# Mutating a nanobody against holo-ACP synthase

The starting design is a nanobody that meets holo-ACP synthase from Pseudoclavibacter alba with all three of its binding loops, the CDRs. Every structure and outcome here is computed, not measured.

Target: MDTAPANLAGIGVDTVELSRFAAVLDGTPRFLERVFAPGERGLSCRSLAARLAAREAAIKAIGGLDGLTLLDLEVVREPSGAPRFARGERLDAVLASRGIGALHLSLSHDGNQAIAFVVAEWAKS

Starting nanobody: DVQLQASGGGSVQAGGSLRLSCVASQNDLFLATMGWYRQVPGSQRERVALIGFGSTKYAGSVEGRFTISRDNAKNSIYLQMNNLKPEDSAVYYCRAIGDSDYWGQGTQVTVSS

Computed backbone of the complex, before any changes:
């Protein structure tokens, strides 16, 4: 039985109910620009819900949002389709100030739910 | 362009209850993360409770006694504070985090023994 990884800084998980999220998008026109980075705003409702879940999970994993806005937690995709957080200057600075070196992200959908899982690792040395 | 107004503070004896309210000036402010913070003079502001899109988180010192909630129709969040203790005395601030960081003006809570 393995012990917890020595380099684990935090874990976060969160879900977003798709039908409720869709209602908020429809009823709150500026919600999109309040939460999502410009490059995300053209995505489908399903994709946006997962990215909101990613933000919520990241906040838990890194110990809060002080020094960041929600726009700083932009999700991008590798050519393979794998999601990750875009590493901009503000996010990098806050992660460094907290001793965090890496963020890992996984997204999934199941029925009316989007789910995100985030693992934060301490920076080495 | 966004204002948060906190209210509902006051004086109460230990064991009592208070309900704080925070009203947003913009109808698009039901944002992913809102919360309540408190500050005692000479100390740093501490996080009391957070409410995300569908989740809540509490400081250990208030868990089981305080409840954060949101009313989307009224652009408001609330903090129901039960079984208040003198240690809960502070200025309470609401906060919204979206495309920027928005803070309300504080409301004083005083709990006498």
């Amino acid at each position: 039985m393995d012990t917890a990884p020595a380099n684990l800084a935090g874990i976060g998980v969160d879900t977003v109910e798709l039908s409720r999220f869709a209602a908020v998008l429809d009823g709150t026109p500026r919600f999109l620009e309040r939460v999502f980075a410009p490059g995300e705003r053209g995505l489908s409702c399903r994709s946006l819900a997962a990215r909101l879940a990613a933000r919520e999970a990241a906040i838990k994993a890194i110990g809060g949002l002080d020094g960041l806005t929600l726009l700083d937690l932009e999700v991008v995709r590798e050519p393979s389709g794998a999601p990750r957080f875009a590493r901009g200057e503000r996010l990098d600075a806050v992660l460094a100030s907290r001793g965090i070196g890496a963020l890992h992200l996984s997204l999934s959908h199941d029925g009316n739910q989007a789910i995100a899982f985030v693992v934060a690792e301490w920076a080495k040395s | 362009d966004v204002q948060l107004q906190a209210s509902g503070g006051g004086s109460v004896q230990a064991g009592g209850s208070l309900r704080l309210s925070c009203v947003a000036s913009q109808n698009d402010l039901f944002l992913a993360t809102m919360g309540w913070y408190r500050q005692v003079p000479g100390s740093q502001r501490e996080r009391v409770a957070l409410i995300g899109f569908g989740s809540t988180k509490y400081a250990g010192s208030v868990e089981g006694r305080f409840t954060i909630s949101r009313d989307n129709a009224k652009n408001s969040i609330y903090l129901q504070m039960n079984n208040l203790k003198p240690e809960d005395s502070a200025v309470y601030y609401c906060r919204a985090i979206g495309d920027s960081d928005y803070w309300g003006q504080g409301t004083q809570v005083t709990v006498s023994s």

Numbering runs sequentially along each chain, without an antibody scheme. In CDR2, Phe53 rests against the target's Val16, Arg20, Phe21, Val24 and Leu52. The binder's Asp1, Asp28 and Asp99 form salt bridges with the helical target residue Arg34, while CDR3 follows the target loop around Leu65 and Asp66. Each round mutates the running best and is compared with it.

## Round 1: T33D + D99T

Does T33D + D99T push predicted affinity up or down?

Result: Sharply down. In CDR1, Thr33 had grazed the target's Glu56, Ile59 and Leu70, while Asp99 in CDR3 paired with the target's Arg34. The variant cannot be placed reliably. Losing that salt bridge could hurt, as could putting an acid near the glutamate.

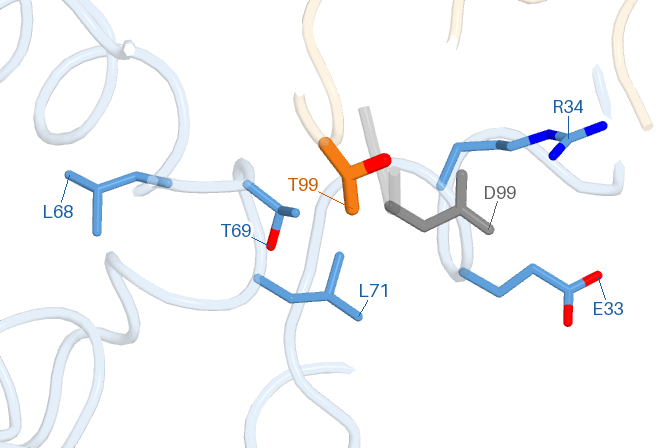
D99T laid onto the earlier pose near target Arg34 and Leu71, with the old side chain gray, the new one orange and target residues blue. The close-ups each come from a single predicted structure, whose polar contacts are dashed; the discussion ignores those that don't recur across predictions.

## Round 2: S55K + R95K

With S55K + R95K, would the modelled binder hold on more firmly?

Result: No, far less firmly. Ser55 in CDR2 had hydrogen-bonded to the target's Asp14, and Arg95 in CDR3 had paired with its Asp66. Lysine could suit either acid in principle, yet no dependable pose emerges, so geometry may matter beyond charge.

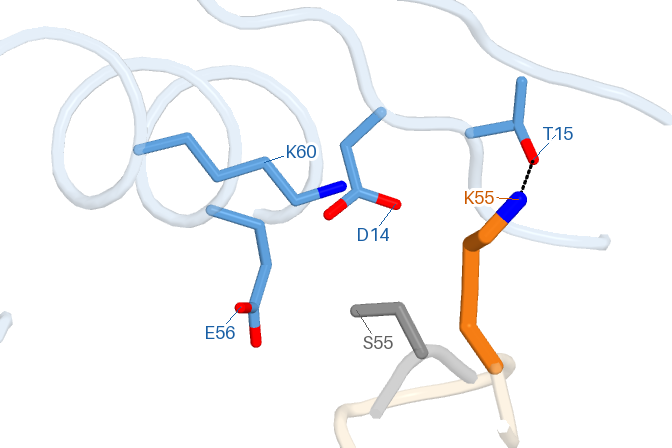
S55K with target Asp14, Glu56 and Lys60.

## Round 3: T33K + S55N

What affinity change is expected for T33K + S55N?

Result: A large decrease. Again the pose is uncertain. Lysine may be too long for Thr33's spot beside the target's Ile59 and Leu70, and asparagine may not reproduce Ser55's bond to the target's Asp14.

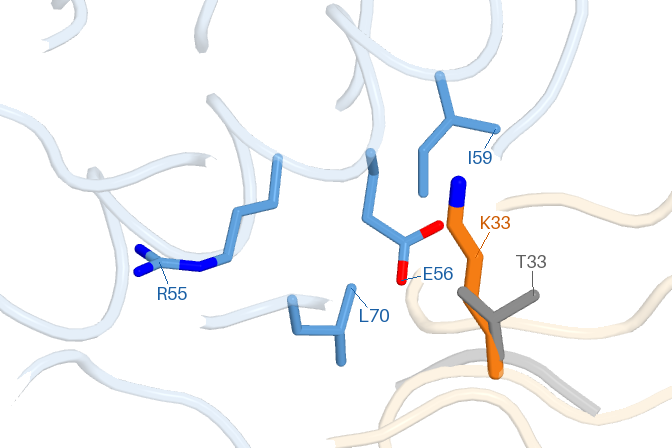
T33K laid onto the earlier pose near target Glu56, Ile59 and Leu70.

## Round 4: L31I + A32V + S100G

Which way does L31I + A32V + S100G move predicted affinity?

Result: Down. In CDR1, Val32 presses against the target's Glu56 and Leu70, which alanine only brushed, but Ile31 loses leucine's contact with the target's Arg34. Gly100 in CDR3 makes no lasting contact. The pose shifts, and Phe53 leaves the target's Phe21 and Val24, a loss that plausibly outweighs the gains.

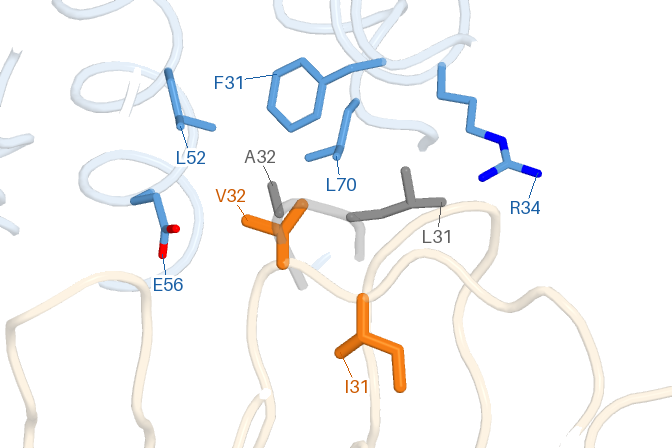
A32V and L31I with target Arg34, Glu56 and Leu70.

## Round 5: A32P + G98A

Would A32P + G98A give a firmer predicted grip?

Result: Yes, firmer. Pro32 nestles among the target's Phe31, Val35, Leu52 and Leu70, a greasy patch that suits its nonpolar ring. In CDR3, Ala98 keeps glycine's backbone bond to the target's Leu70 and adds contact with its Arg34. The added packing seems to outweigh Asp28's lost salt bridge to that arginine. Both mutations carry forward.

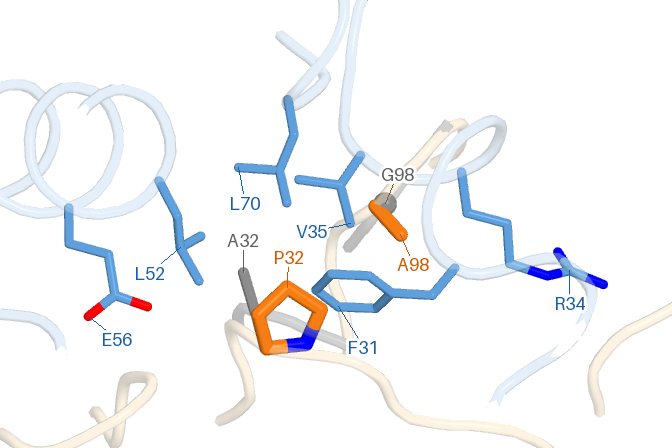
A32P and G98A with target Phe31, Arg34, Val35, Leu52 and Leu70.

## Round 6: D28E + T33Y + S55I

How is affinity expected to change with D28E + T33Y + S55I?

Result: It falls steeply. Glu28 in CDR1 gains a salt bridge to the target's Arg30, and Tyr33 a hydrogen bond to its Glu56. But Ile55 cannot make serine's bonds to the target's Asp14 and Lys60, and the binder's Phe30, Pro32 and Phe53 each lose some packing. The tyrosine's bulk may be unsettling its neighbors.

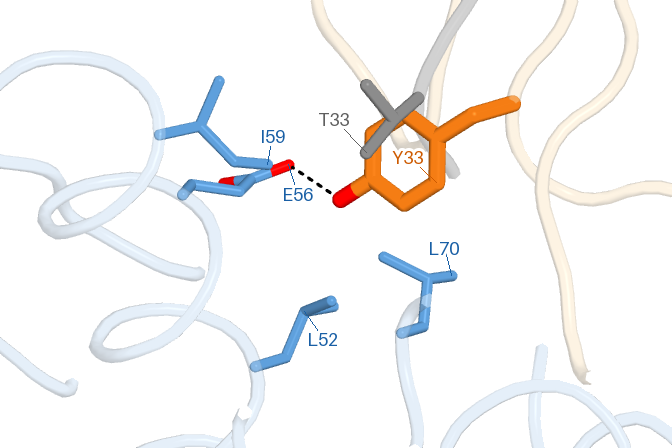
T33Y with target Glu56, Ile59 and Leu70.

## Round 7: D99V + S100D

Does D99V + S100D raise or lower predicted affinity?

Result: It lowers it. Val99 keeps the backbone bond to the target's Arg34 and reaches its Val35, but cannot form a salt bridge. Asp100, like serine, only skims the target's Thr69. Tyr102 in CDR3 also loses its bond to the arginine, so weaker polar anchoring is a likely cause.

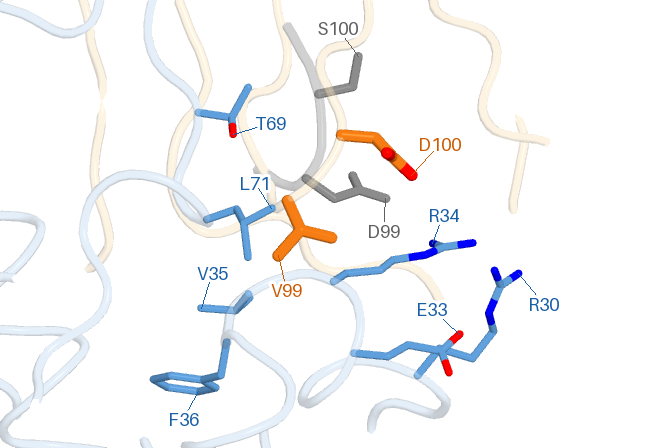
D99V and S100D with target Arg34, Val35, Thr69 and Leu71.

## Round 8: G54Q

Would the modelled binder hold more tightly with G54Q?

Result: Yes, more tightly. Gly54 in CDR2 hardly met the target. Glutamine lies along the target strand from Thr15 to Glu17, hydrogen-bonding to the backbone at both ends and to the target's Thr15 and Gln113. Its amide both donates and accepts hydrogen bonds, which suits exposed backbone. G54Q joins the running best.

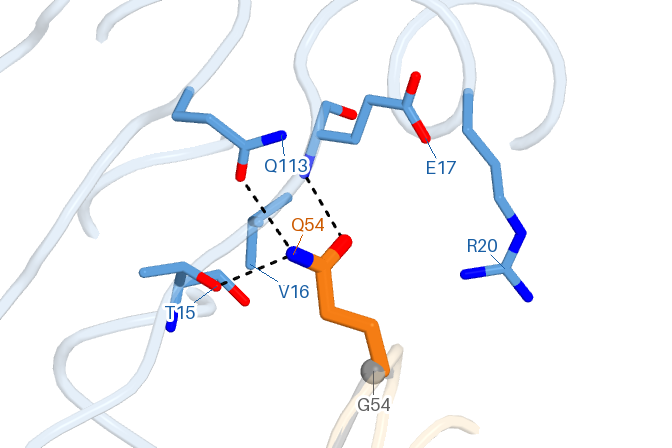
G54Q with target Thr15, Val16, Glu17 and Gln113.

## Round 9: F30W + P32G

What is the expected effect of F30W + P32G on affinity?

Result: A decrease. In CDR1, Phe30 had leaned on the target's Val24 and Phe31, whereas tryptophan finds no stable contact. Gly32 gives up nearly all of proline's packing. Both losses probably matter, even though Asp28 regains its salt bridge to the target's Arg34.

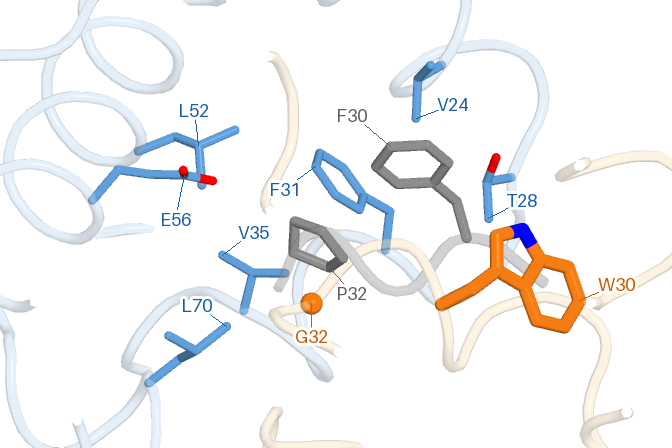
F30W and P32G with target Val24, Phe31, Val35 and Leu52.

## Round 10: S100M + Y102I

Does S100M + Y102I send predicted affinity up or down?

Result: Neither direction, it seems. Met100 stays as marginal to the target's Thr69 as serine was. Ile102 drops tyrosine's hydrogen bond to the target's Arg34, and Asp1 loses its salt bridge there, suggesting that these links are dispensable. The running best stands.

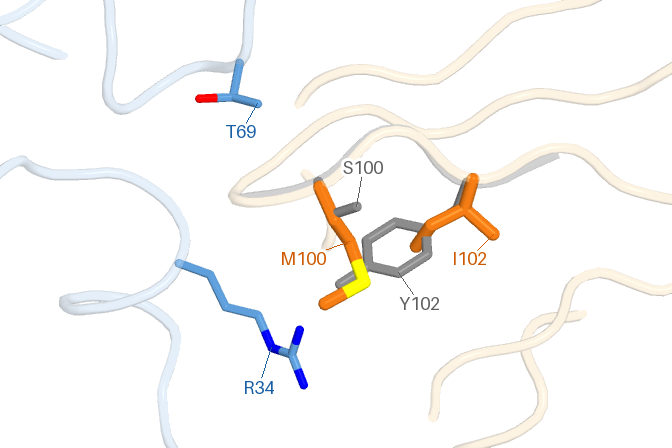
S100M and Y102I with target Arg34 and Thr69.

## Round 11: L50F + G52R

With these CDR2 mutations, L50F + G52R, is the predicted hold firmer?

Result: No, much weaker. Phe50 loses leucine's faint contact with the target's Ile59. Arg52 lies against the target's Glu56 without forming a salt bridge, while Phe53 loses its backbone bond to that glutamate and Gln54 its bond to the target's Thr15 backbone. Arginine may crowd a loop where glycine fitted.

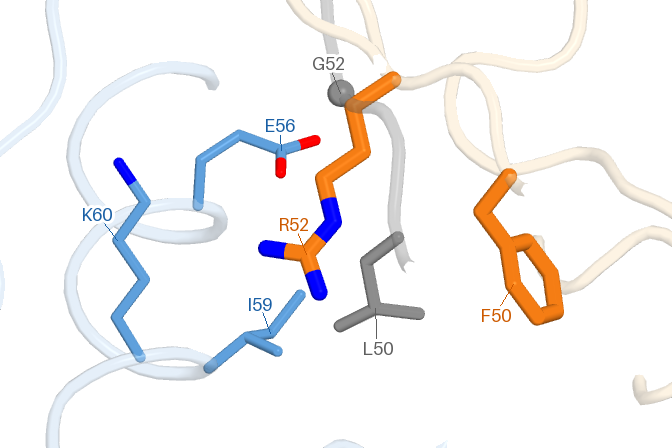
G52R and L50F with target Glu56, Ile59 and Lys60.

## Round 12: T33V + S100G

What does the prediction say about affinity for T33V + S100G?

Result: An increase. Valine swaps threonine's hydroxyl for a methyl and settles against the target's Ile59 and Leu70. A small nonpolar group plausibly fits here better than the charged or bulky ones tried earlier. Gly100 remains peripheral, though its share is not isolated, and Tyr102 loses its bond to the target's Arg34. Both mutations are kept.

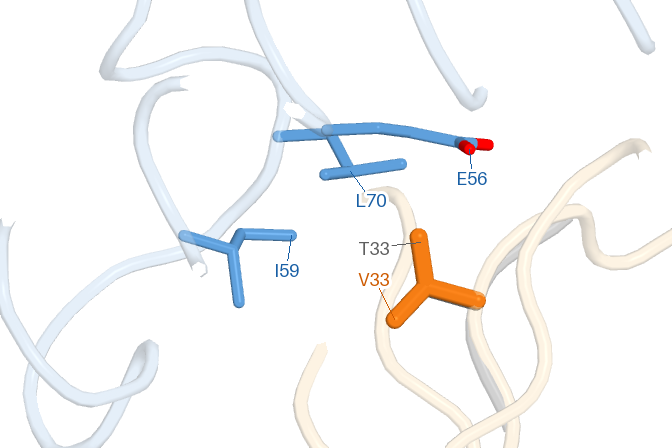
T33V with target Glu56, Ile59 and Leu70.

## Round 13: A98P

Does A98P nudge predicted affinity up or down?

Result: Down. Like alanine, Pro98 touches the target's Arg34 and shares a backbone bond with its Leu70. The contacts do not explain the drop.

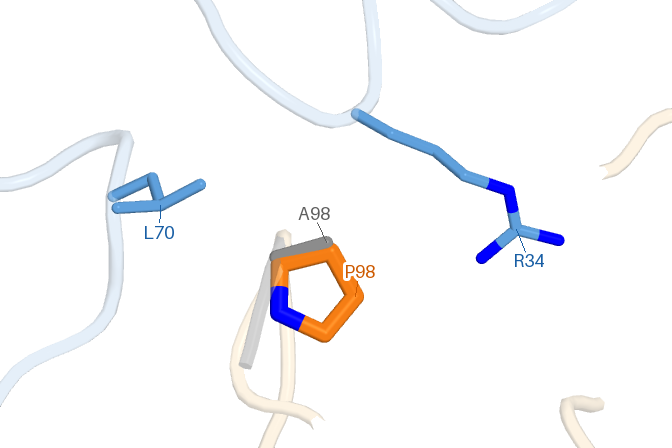
A98P with target Arg34 and Leu70.

## Round 14: Q54K

Would Q54K make the modelled binder cling more firmly?

Result: No, less firmly. Lys54 retains a hydrogen bond to the target's Thr15 but loses glutamine's packing and its bonds to the strand backbone and the target's Gln113. Lysine's tip can only donate hydrogen bonds, so it is probably a poor substitute for the amide.

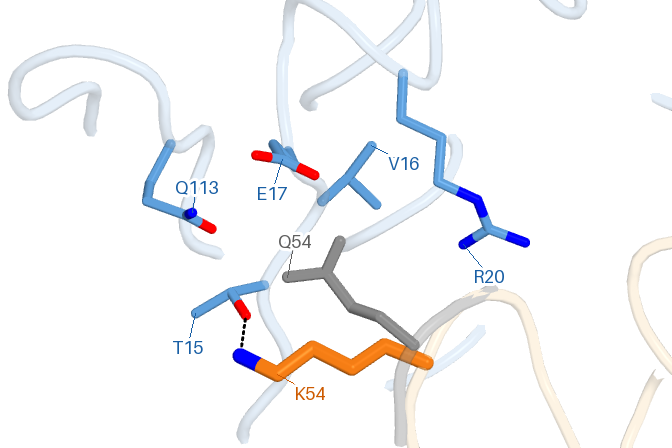
Q54K with target Thr15, Val16, Glu17 and Gln113.

## Round 15: D99F

What affinity change is expected from D99F?

Result: A large decrease, with no trustworthy pose. Asp99 had joined the target's Arg34 through both backbone and charge while touching its Leu71. As with threonine and valine, the charge is gone, and the ring's bulk may add to the cost.

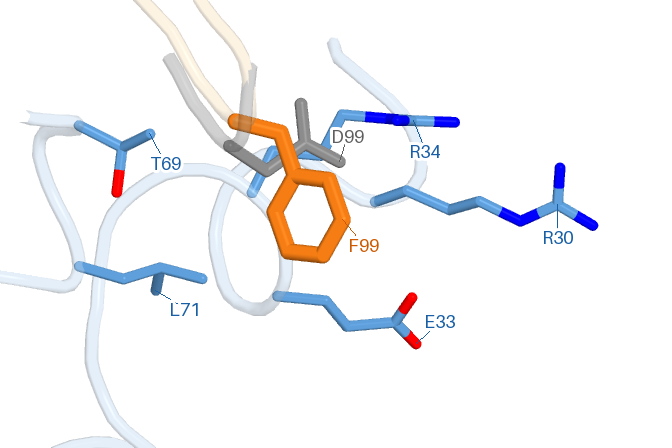
D99F with target Arg30, Arg34 and Leu71.

## Round 16: L29I + L50Y + I97F

Where does L29I + L50Y + I97F take predicted affinity?

Result: Up. Ile29 in CDR1 preserves leucine's contact with the target's Arg34, and Phe97 in CDR3 stays against its Leu65 while leaving its Thr69. Tyr50 adds a hydrogen bond to the target's Glu56, using a hydroxyl that leucine and phenylalanine lack. That bond may explain the gain, but no variant separates the mutations. All three are kept.

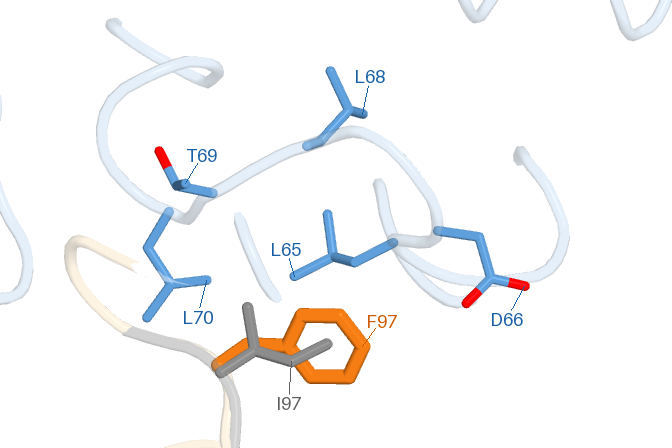
I97F with target Leu65, Asp66 and Thr69.

## The final design

The overall best carries L29I + A32P + T33V + L50Y + G54Q + I97F + G98A + S100G. Its predicted binding is far better than the start's, and its interface is modelled with confidence.

Final nanobody: DVQLQASGGGSVQAGGSLRLSCVASQNDIFLPVMGWYRQVPGSQRERVAYIGFQSTKYAGSVEGRFTISRDNAKNSIYLQMNNLKPEDSAVYYCRAFADGDYWGQGTQVTVSS

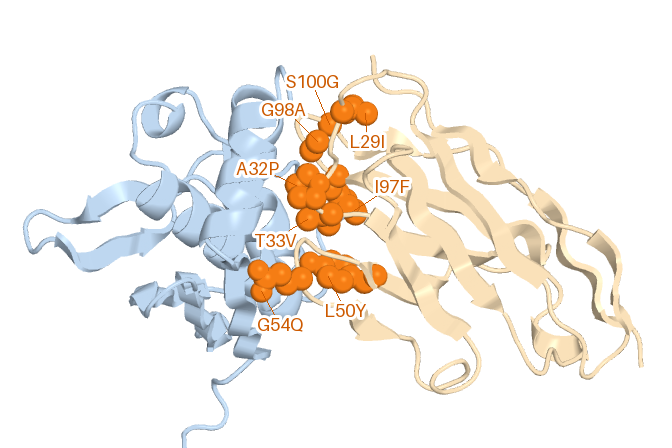
The whole final complex, with the target pale blue, the binder pale orange and side chains that differ from the start as orange spheres.

## What this target wants

The predictions favor nonpolar side chains against the target's helices: Phe30 and Phe53 around its Val24, Pro32 beside its Phe31, Val35 and Leu52, and Val33 against its Ile59 and Leu70. In CDR3, they favor Ala98 over proline and are compatible with Phe97 beside the target's Leu65.

Around that core, they favor precise polar partners: Asp99 for the target's Arg34, Gln54 for its Thr15 to Glu17 strand, Ser55 for its Asp14 and Lys60, Arg95 for its Asp66 and probably Tyr50 for its Glu56. Binder positions 100 and 102 look more forgiving.

They disfavor replacing Asp99 or Gln54. With less certainty, since these mutations came in combinations, they also argue against replacing Ser55, enlarging Gly52, putting tryptophan at binder position 30, stripping 32 to glycine, or placing charge or bulk at 33.